Engineer: A lysine next to a proline stands out on one helix of this target, a dinitrogenase iron-molybdenum cofactor biosynthesis domain-containing protein from Eubacteriales.

The target sequence is: MKVAVSAAGQDLDGPVDSRFGRCGYFIAVEQDTDQWEVIPNSSNASGEGAGIKTSQMLVNLGIKAVLTGNVGPKAMATLQAAGVKVYLGAGGTVRESLERYRRGELTPAQEPSVGQHHGQGKGASI

The starting minibinder, 66 residues long, is: ETMAERFLRVGHRWLRDDPRKLRRFDEFYEIALRKYGDPDTAAMQAFLYFMLYGDDDERFTNKFIQ

Predicted starting complex, target first:
């Protein structure tokens, strides 16, 4: 299972970048082997749609979970429709966020949906 | 619910007040389905195309022609 972390640098000891679509890199980690790779985010300089294009890239790479700080509503809809879990509590180093994820200390983001279930007011403020 | 069904449902909800774009979204899905043969891939492509270009009628129309 591959987990991606939005990152400012190219290794596990660099900082998390809180910006999903604008981060410089993703660090993708295979949970079964702990092998990891750097994925440059070529979409980070795009105008509109950087987060959507980033979402497509990660889906195509087989990413099943994303650890990040902020995700726009269209990117969130794309990731969640593709079955990618999104965790918005990432911070510190990439390694630190991965450890919190493995310990179950990060909660998956929920998407408010109009006309489905219980709405939350905070979803409308972004 | 499959990934294709989820992408189509979310796209239809976003377009519910614009019947012309709704019809174009469904047309693009059918074109993508013929091209890729896989409903999940086709639905994702239609959804991404709308999310990227759906506010630009000229770009939205031109992508269908190609």
């Amino acid at each position: 299972m591959k987990v991606a972390v939005s990152a400012a640098g190219q290794d596990l000891d660099g900082p998390v970048d809180s910006r999903f679509g604008r981060c410089g890199y993703f660090i993708a980690v295979e949970q079964d082997t702990d092998q990891w790779e750097v994925i440059p985010n070529s979409s980070n300089a795009s105008g509109e749609g950087a987060g959507i294009k980033t979402s497509q890239m990660l889906v195509n790479l087989g990413i099943k979970a994303v650890l990040t700080g902020n995700v726009g509503p269209k990117a969130m809809a794309t990731l969640q429709a593709a079955g990618v879990k999104v965790y918005l509590g990432a911070g510190g180093t990439v390694r630190e966020s991965l450890e919190r994820y493995r310990r179950g200390e990060l909660t998956p983001a929920q998407e408010p949906s109009v006309g489905q279930h219980h709405g939350q007011g905070k979803g409308a403020s972004i | 619910e499959t990934m294709a069904e989820r992408f189509l449902r979310v796209g239809h909800r976003w377009l519910r007040d614009d019947p012309r774009k709704l019809r174009r979204f469904d047309e693009f899905y059918e074109i993508a389905l013929r091209k890729y043969g896989d409903p999940d891939t086709a639905a994702m492509q239609a959804f991404l195309y709308f999310m990227l270009y759906g506010d630009d009628d000229e770009r939205f129309t031109n992508k269908f022609i190609q």

How do they meet?

Analyst: All the structures and outcomes here are computed predictions, with no experiment behind them. That lysine is target Lys74, and binder Trp14 and Met51 both rest against it. The binder's first helix also covers target Ala81 and Ala82, while its third reaches from target Ala77 and Thr78 to the stretch between Gly49 and Val59.

Engineer: Binder Phe7 lies against target Ala81 and Ala82, and binder Leu48 against target Gln56. What would you expect from Phe7Trp with Leu48His?

Analyst: Expect much weaker binding. The mutant has no reliable predicted placement. A bulkier ring at 7 or a more polar one at 48 could be responsible, but the effects can't be separated.

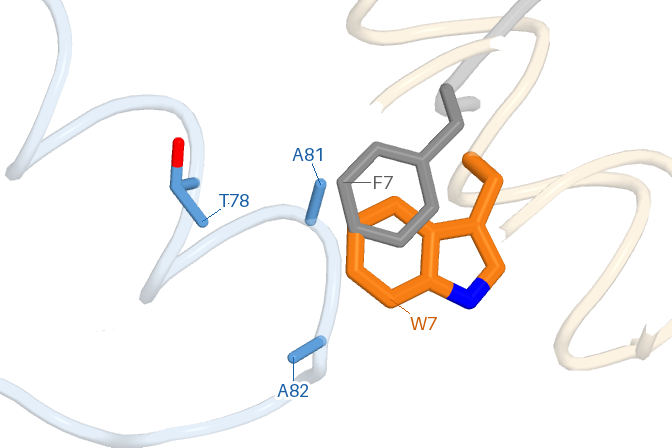
Phe7Trp is shown near target Thr78, Ala81 and Ala82, with the old side chain gray, the new one orange and target residues blue. Here and below, any dashes link polar atoms that lie close in one sampled model; the description keeps to bonds found in a majority of the models.

Engineer: Binder Arg6 hydrogen-bonds to the backbone of target Ala81, Phe7 covers the alanine pair, and Met44 touches target Val59. Could you check whether Arg6Val, Phe7Thr and Met44Tyr together make a stronger partner?

Analyst: No, a weaker one is predicted. Val6 only grazes the target. Thr7 takes up a hydrogen bond to the Ala81 backbone, and Tyr44 meets target Val59, Thr78 and Ala82, but these apparently don't make up for what is removed.

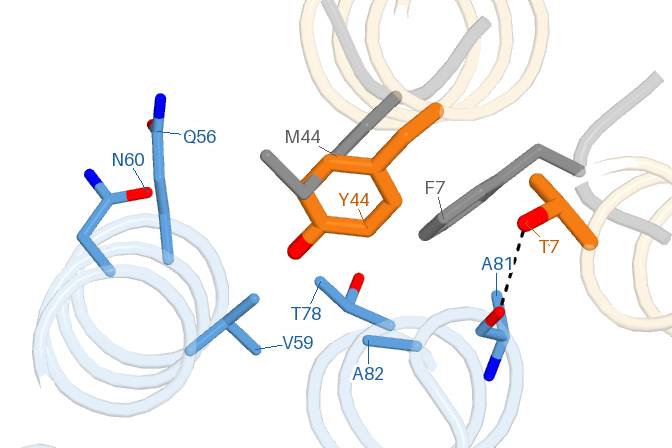
Met44Tyr and Phe7Thr are shown with target Val59, Thr78, Ala81 and Ala82.

Engineer: Binder Phe47 sits on target Ala77 and Thr78. Can Phe47Leu be regarded as beneficial?

Analyst: No, it is predicted to be detrimental. Leu47 keeps no lasting contact with the target. Leucine is still hydrophobic, but it probably lacks the reach to cover those small side chains.

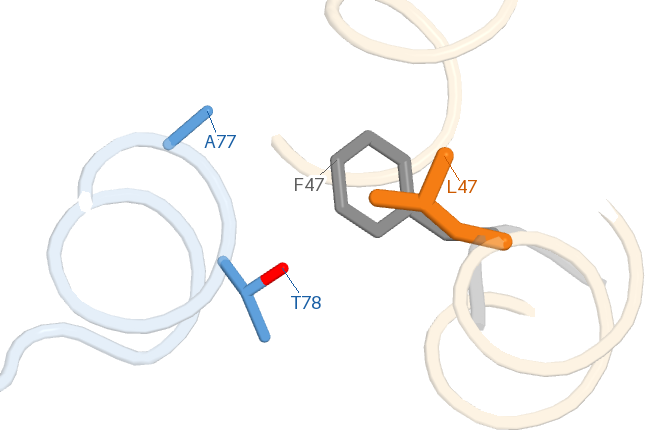
Phe47Leu is shown with target Ala77 and Thr78.

Engineer: Binder Leu52 nestles against target Gly49, Ile52 and Lys53. I need something at least as good as the current lead, still the starting design. Does Leu52Ile clear that bar?

Analyst: No, it falls short in the prediction. The new isoleucine keeps target Ile52 and Lys53 but loses Gly49. Branching nearer the backbone may fit less well into the space that glycine leaves open.

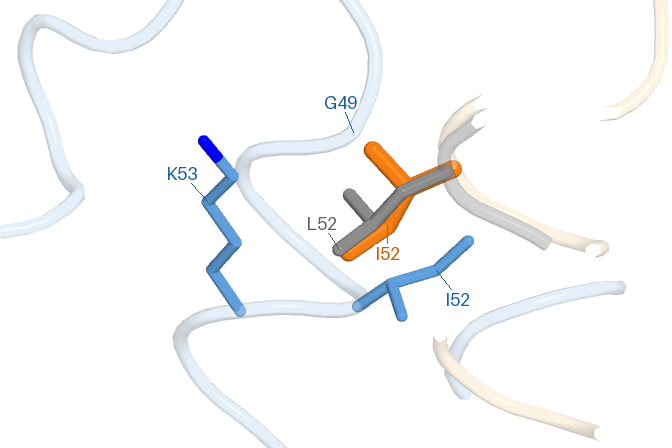
Binder Leu52Ile is shown with target Gly49, Ile52 and Lys53.

Engineer: Binder Met51 touches target Ile52 and Lys74, with a backbone hydrogen bond to the lysine, and Phe7 covers the alanine pair. What happens if we go with Phe7Arg and Met51Glu?

Analyst: Predicted binding gets far weaker, and no dependable arrangement emerges. Both substitutions put charge where nonpolar side chains were packed, which likely outweighs any attraction between glutamate and Lys74.

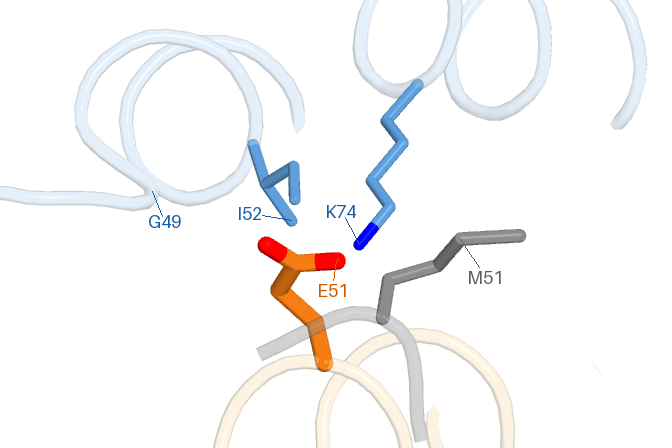
Met51Glu is laid onto the earlier design's pose, beside target Gly49, Ile52 and Lys74.

Engineer: Binder Arg13 skims target Ser113 and Val114, while Phe7 meets the alanines and Leu48 meets target Gln56. True or false: combining Phe7Tyr, Arg13Tyr and Leu48Arg changes binding very little.

Analyst: False; modelled binding deteriorates. Tyr7 keeps both alanines and Tyr13 finds target Pro112, but Arg48 hardly reaches Gln56. The binder shifts, with Met3 leaving target Ala82 and Leu52 leaving target Lys53. No single substitution can be blamed.

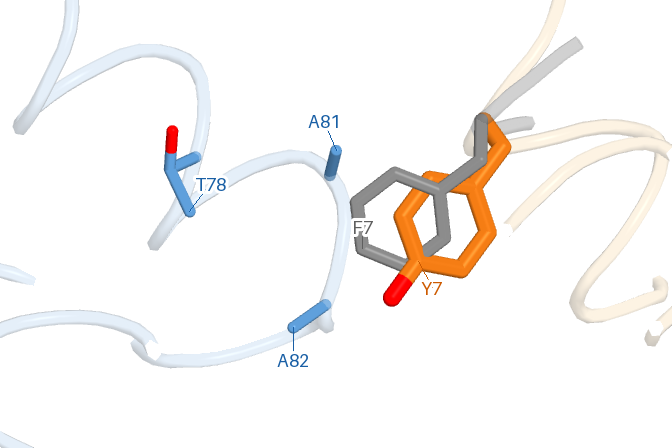
Phe7Tyr is shown with target Thr78, Ala81 and Ala82.

Engineer: What would you expect from Leu48Glu alone, replacing the binder leucine that leans on target Gln56?

Analyst: Expect far weaker binding, with no trustworthy bound structure. A carboxylate is costly to take out of water, and this spot probably shields it without adequate compensation.

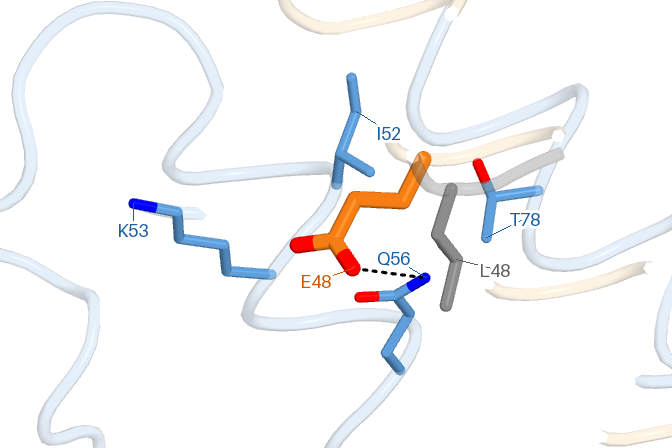
Leu48Glu is shown with target Ile52, Lys53, Gln56 and Thr78.

Engineer: Binder Arg6 bonds to the backbone of target Ala81, and Gln45 just brushes target Gln56. Does Arg6Tyr with Gln45Asn give the target a stronger partner?

Analyst: No, a much weaker one is predicted, and its position on the target is uncertain. Losing arginine's hydrogen bond is a plausible cause, though Gln45Asn may contribute.

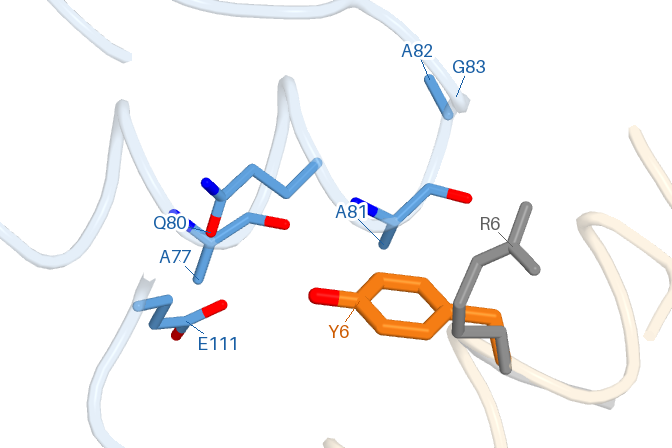
Arg6Tyr is laid onto the earlier design's pose, near target Gln80, Ala81, Ala82 and Gly83.

Engineer: Back to binder Leu48, against target Gln56. Can Leu48Ile be regarded as beneficial?

Analyst: Yes, it is predicted to be beneficial, and this mutant becomes the current lead. Ile48 keeps Gln56 and adds target Ile52 and Thr78, although binder Met51 lets go of Ile52. The different branching seems to fit better between the two target helices while keeping the spot nonpolar.

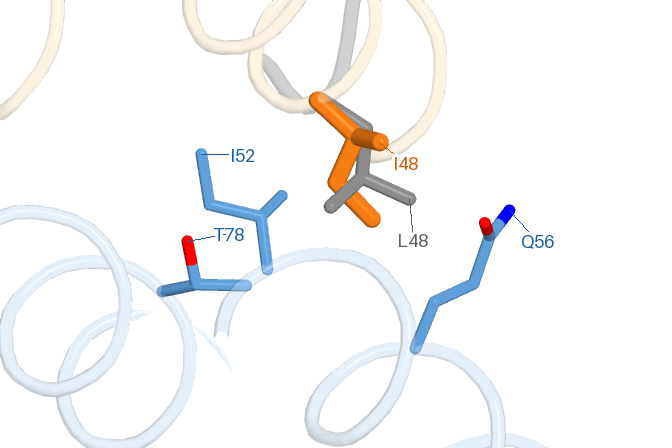
Leu48Ile is shown with target Ile52, Gln56 and Thr78.

Engineer: Binder Glu1 has no stable target contact, whereas Leu52 meets target Gly49, Ile52 and Lys53. Does Glu1Arg with Leu52Ala at least match the current lead?

Analyst: No, its computed binding falls short. Arg1 stays unengaged, Ala52 only skims the surface, the binder shifts, and Met51 loses its packing against target Lys74. Shortening residue 52 is the likelier cause, since alanine leaves much of leucine's space empty.

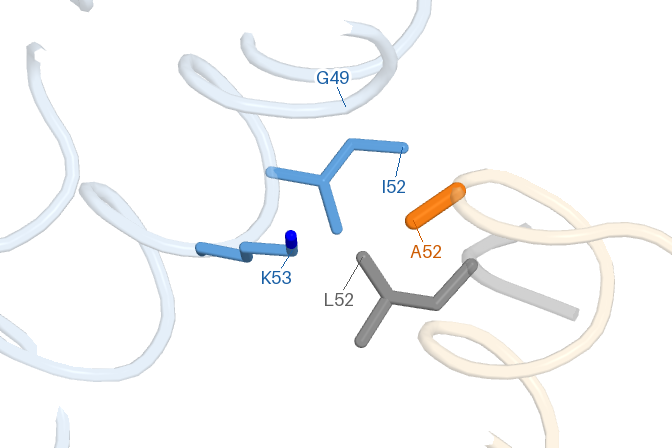
Leu52Ala is shown with target Gly49, Ile52 and Lys53.

Engineer: Binder Met3 rests on target Ala82. What happens to binding with Met3Arg?

Analyst: Nothing really; the prediction is roughly unchanged, and the substitution isn't kept. Arg3 gives up that packing and lies near the like charge of target Lys64. Meanwhile binder Asp55 forms a salt bridge with target Lys74, and Met51 regains target Ile52, so gains and losses may cancel.

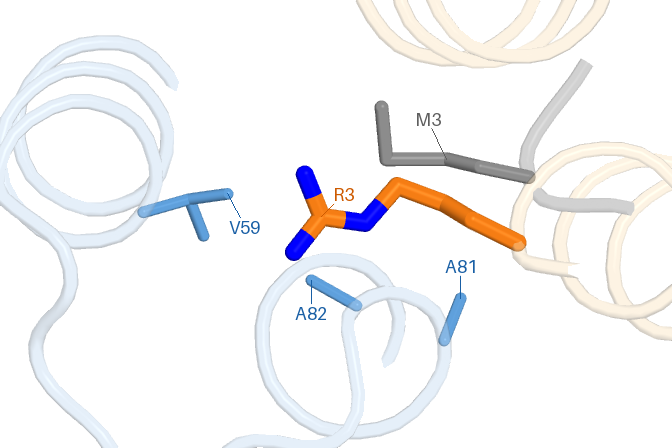
Met3Arg is shown with target Val59, Ala81 and Ala82.

Engineer: Binder Ala46, in the third helix, and Arg59, in the fourth, have no consistent contact with the target. True or false: Ala46Val with Arg59Glu changes binding very little.

Analyst: False; predicted binding improves, and both join the current lead. Neither new residue engages the target, though binder Met51 recovers target Ile52. The contacts don't really explain the gain; an effect on the binder's own packing or charge is only a guess.

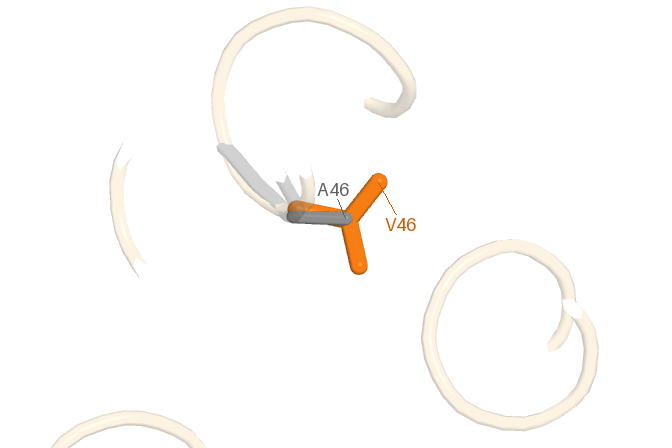
Ala46Val is shown with no target residue close enough to be drawn.

Engineer: Binder Val10 grazes target Ala77 and Ala81, Ile48 now sits on target Gln56 and Thr78, and Thr61 is unengaged. What would you expect from Val10Ala, Ile48Tyr and Thr61Phe?

Analyst: Expect stronger binding; all three are carried forward. Tyr48 holds the same partners, Ala10 lightly touches Ala81, Phe61 stays unengaged, and binder Met44 loosens from target Val59. Tyrosine's ring may offer a broader packing face, but the credit belongs to the set.

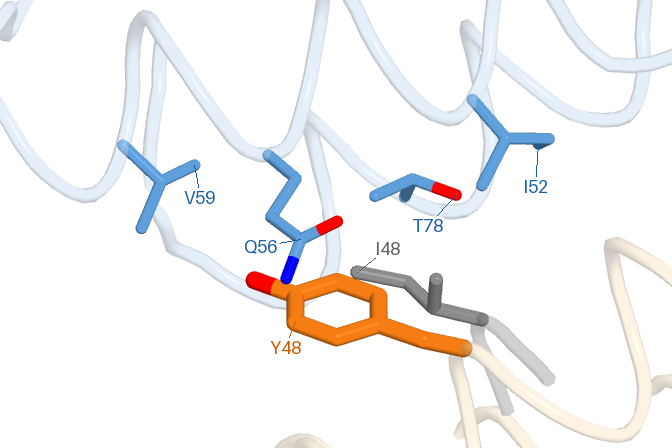
Ile48Tyr is shown with target Ile52, Gln56, Val59 and Thr78.

Engineer: Binder Asp17, in a loop, brushes target Gln120. Phe47 covers target Ala77 and Thr78, and Leu52 fills the patch by target Gly49. Could you check whether Asp17Leu, Phe47Leu and Leu52Gln make a stronger partner?

Analyst: No, a far weaker one is predicted, with no convincing docked position. Phe47Leu is already unfavorable alone, and a polar amide at 52 probably compounds the loss.

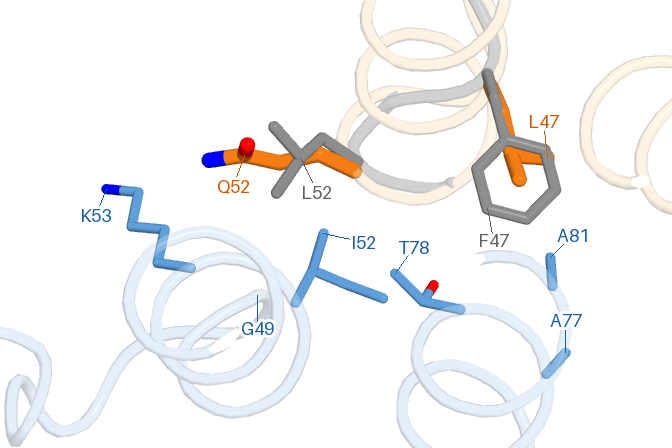
Leu52Gln and Phe47Leu are shown with target Gly49, Ile52, Lys53, Ala77 and Thr78.

Engineer: Binder Trp14 spans target Pro73, Lys74 and Ala77, while Gly11 makes no regular contact. Can Gly11Met with Trp14Tyr be regarded as beneficial?

Analyst: No, it is strongly detrimental in the model. Met11 finds no partner, and Tyr14 only grazes Lys74 and Ala77, although binder Ala10 and Phe47 settle onto target Ala81. Tyrosine probably can't cover what the larger indole does, but Met11 might also disturb the binder.

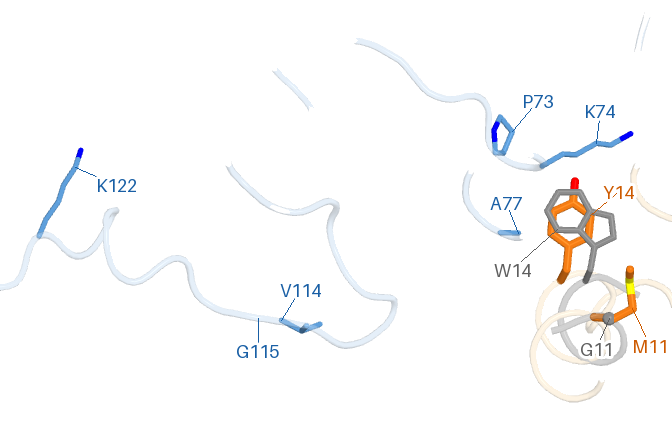
Trp14Tyr and Gly11Met are shown with target Pro73, Lys74 and Ala77.

Engineer: Binder Arg6 now hydrogen-bonds to the backbones of target Gln80 and Ala81, and lies against Ala81. Is Arg6Leu at least as good as the current lead?

Analyst: No, it is predicted to fall short. Leu6 scarcely reaches Ala81, though binder Ala10 moves against it. Exposed carbonyls at the end of a helix suit arginine, and leucine's side chain can't donate hydrogen bonds, which likely explains the loss.

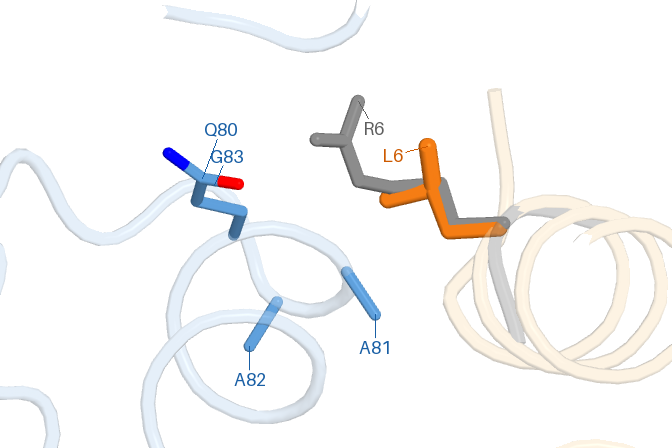
Arg6Leu is shown with target Gln80, Ala81, Ala82 and Gly83.

Engineer: Binder Tyr48 lies across target Gln56 and Thr78. What happens if we go with Tyr48Gln?

Analyst: Computed binding gets much weaker. Gln48 still touches Gln56 and even hydrogen-bonds to it, but it loses Thr78, and binder Met3 comes off target Ala82. Nonpolar bulk here seems to be worth more than an added hydrogen bond.

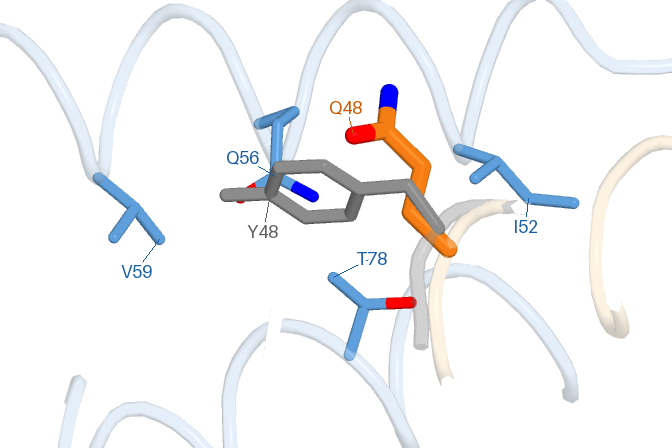
Tyr48Gln is shown with target Ile52, Gln56, Val59 and Thr78.

Engineer: Binder Trp14 covers target Pro73, Lys74 and Ala77, and Met44 now only brushes target Val59. True or false: Trp14Gly with Met44Leu changes binding very little.

Analyst: False; predicted binding deteriorates sharply, leaving no well-defined complex. Glycine removes the whole indole and tends to destabilize helices, so it is the main suspect, though it isn't examined alone.

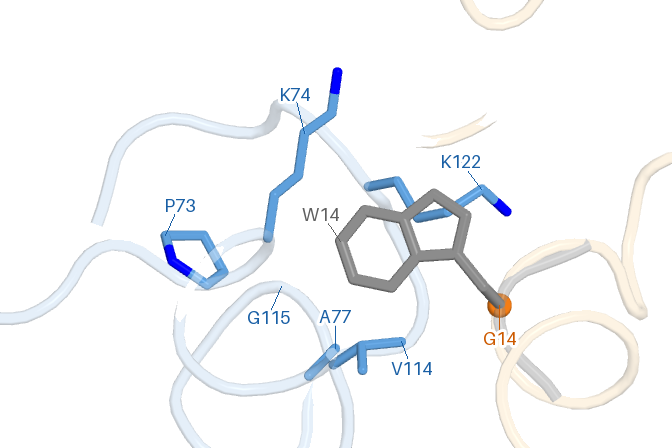
Trp14Gly is laid onto the earlier design's pose, beside target Pro73, Lys74 and Ala77.

Engineer: Which design comes out best overall?

Analyst: The one carrying Val10Ala, Ala46Val, Leu48Tyr, Arg59Glu and Thr61Phe. It is predicted to bind far better than the start, with a confidently modelled interface.

Its sequence is: ETMAERFLRAGHRWLRDDPRKLRRFDEFYEIALRKYGDPDTAAMQVFYYFMLYGDDDEEFFNKFIQ

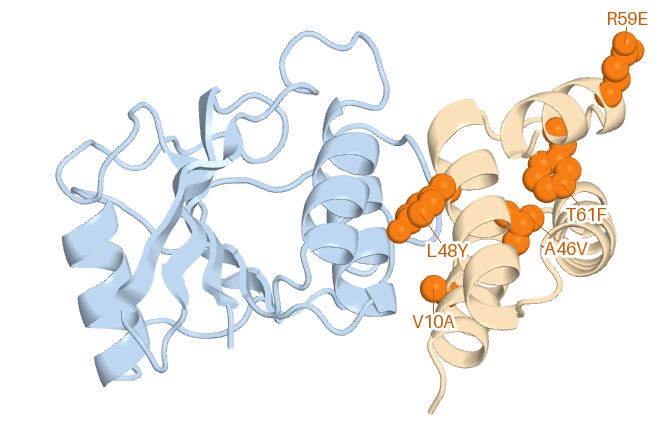
The whole final complex is shown with the target pale blue, the binder pale orange and the side chains that differ from the start as orange spheres.

Engineer: So what does this target want from a binder?

Analyst: The predictions favor a broad, mostly nonpolar face. On the binder's first helix, that means Trp14 over target Pro73, Lys74 and Ala77, Phe7 over target Ala81 and Ala82, and Arg6 donating hydrogen bonds to the target backbone at Gln80 and Ala81. Binder Met3 also touches Ala82, but that position tolerates arginine.

On the third helix, they favor Phe47 for its reach to target Ala77 and Thr78, Met51 against target Ile52 and Lys74, and leucine's particular shape at 52, beside target Gly49. Binder position 48 does best with a hydrophobic or aromatic side chain spanning target Gln56 and Thr78: isoleucine, or tyrosine alongside its companion substitutions.

They disfavor glutamate or glutamine at 48, smaller side chains at 14, 47 or 52, and replacing Arg6. The evidence for positions 7, 14 and 51 comes only from combined substitutions, so it is less certain. Positions away from the contact surface can also improve predicted binding, for reasons the contacts leave open.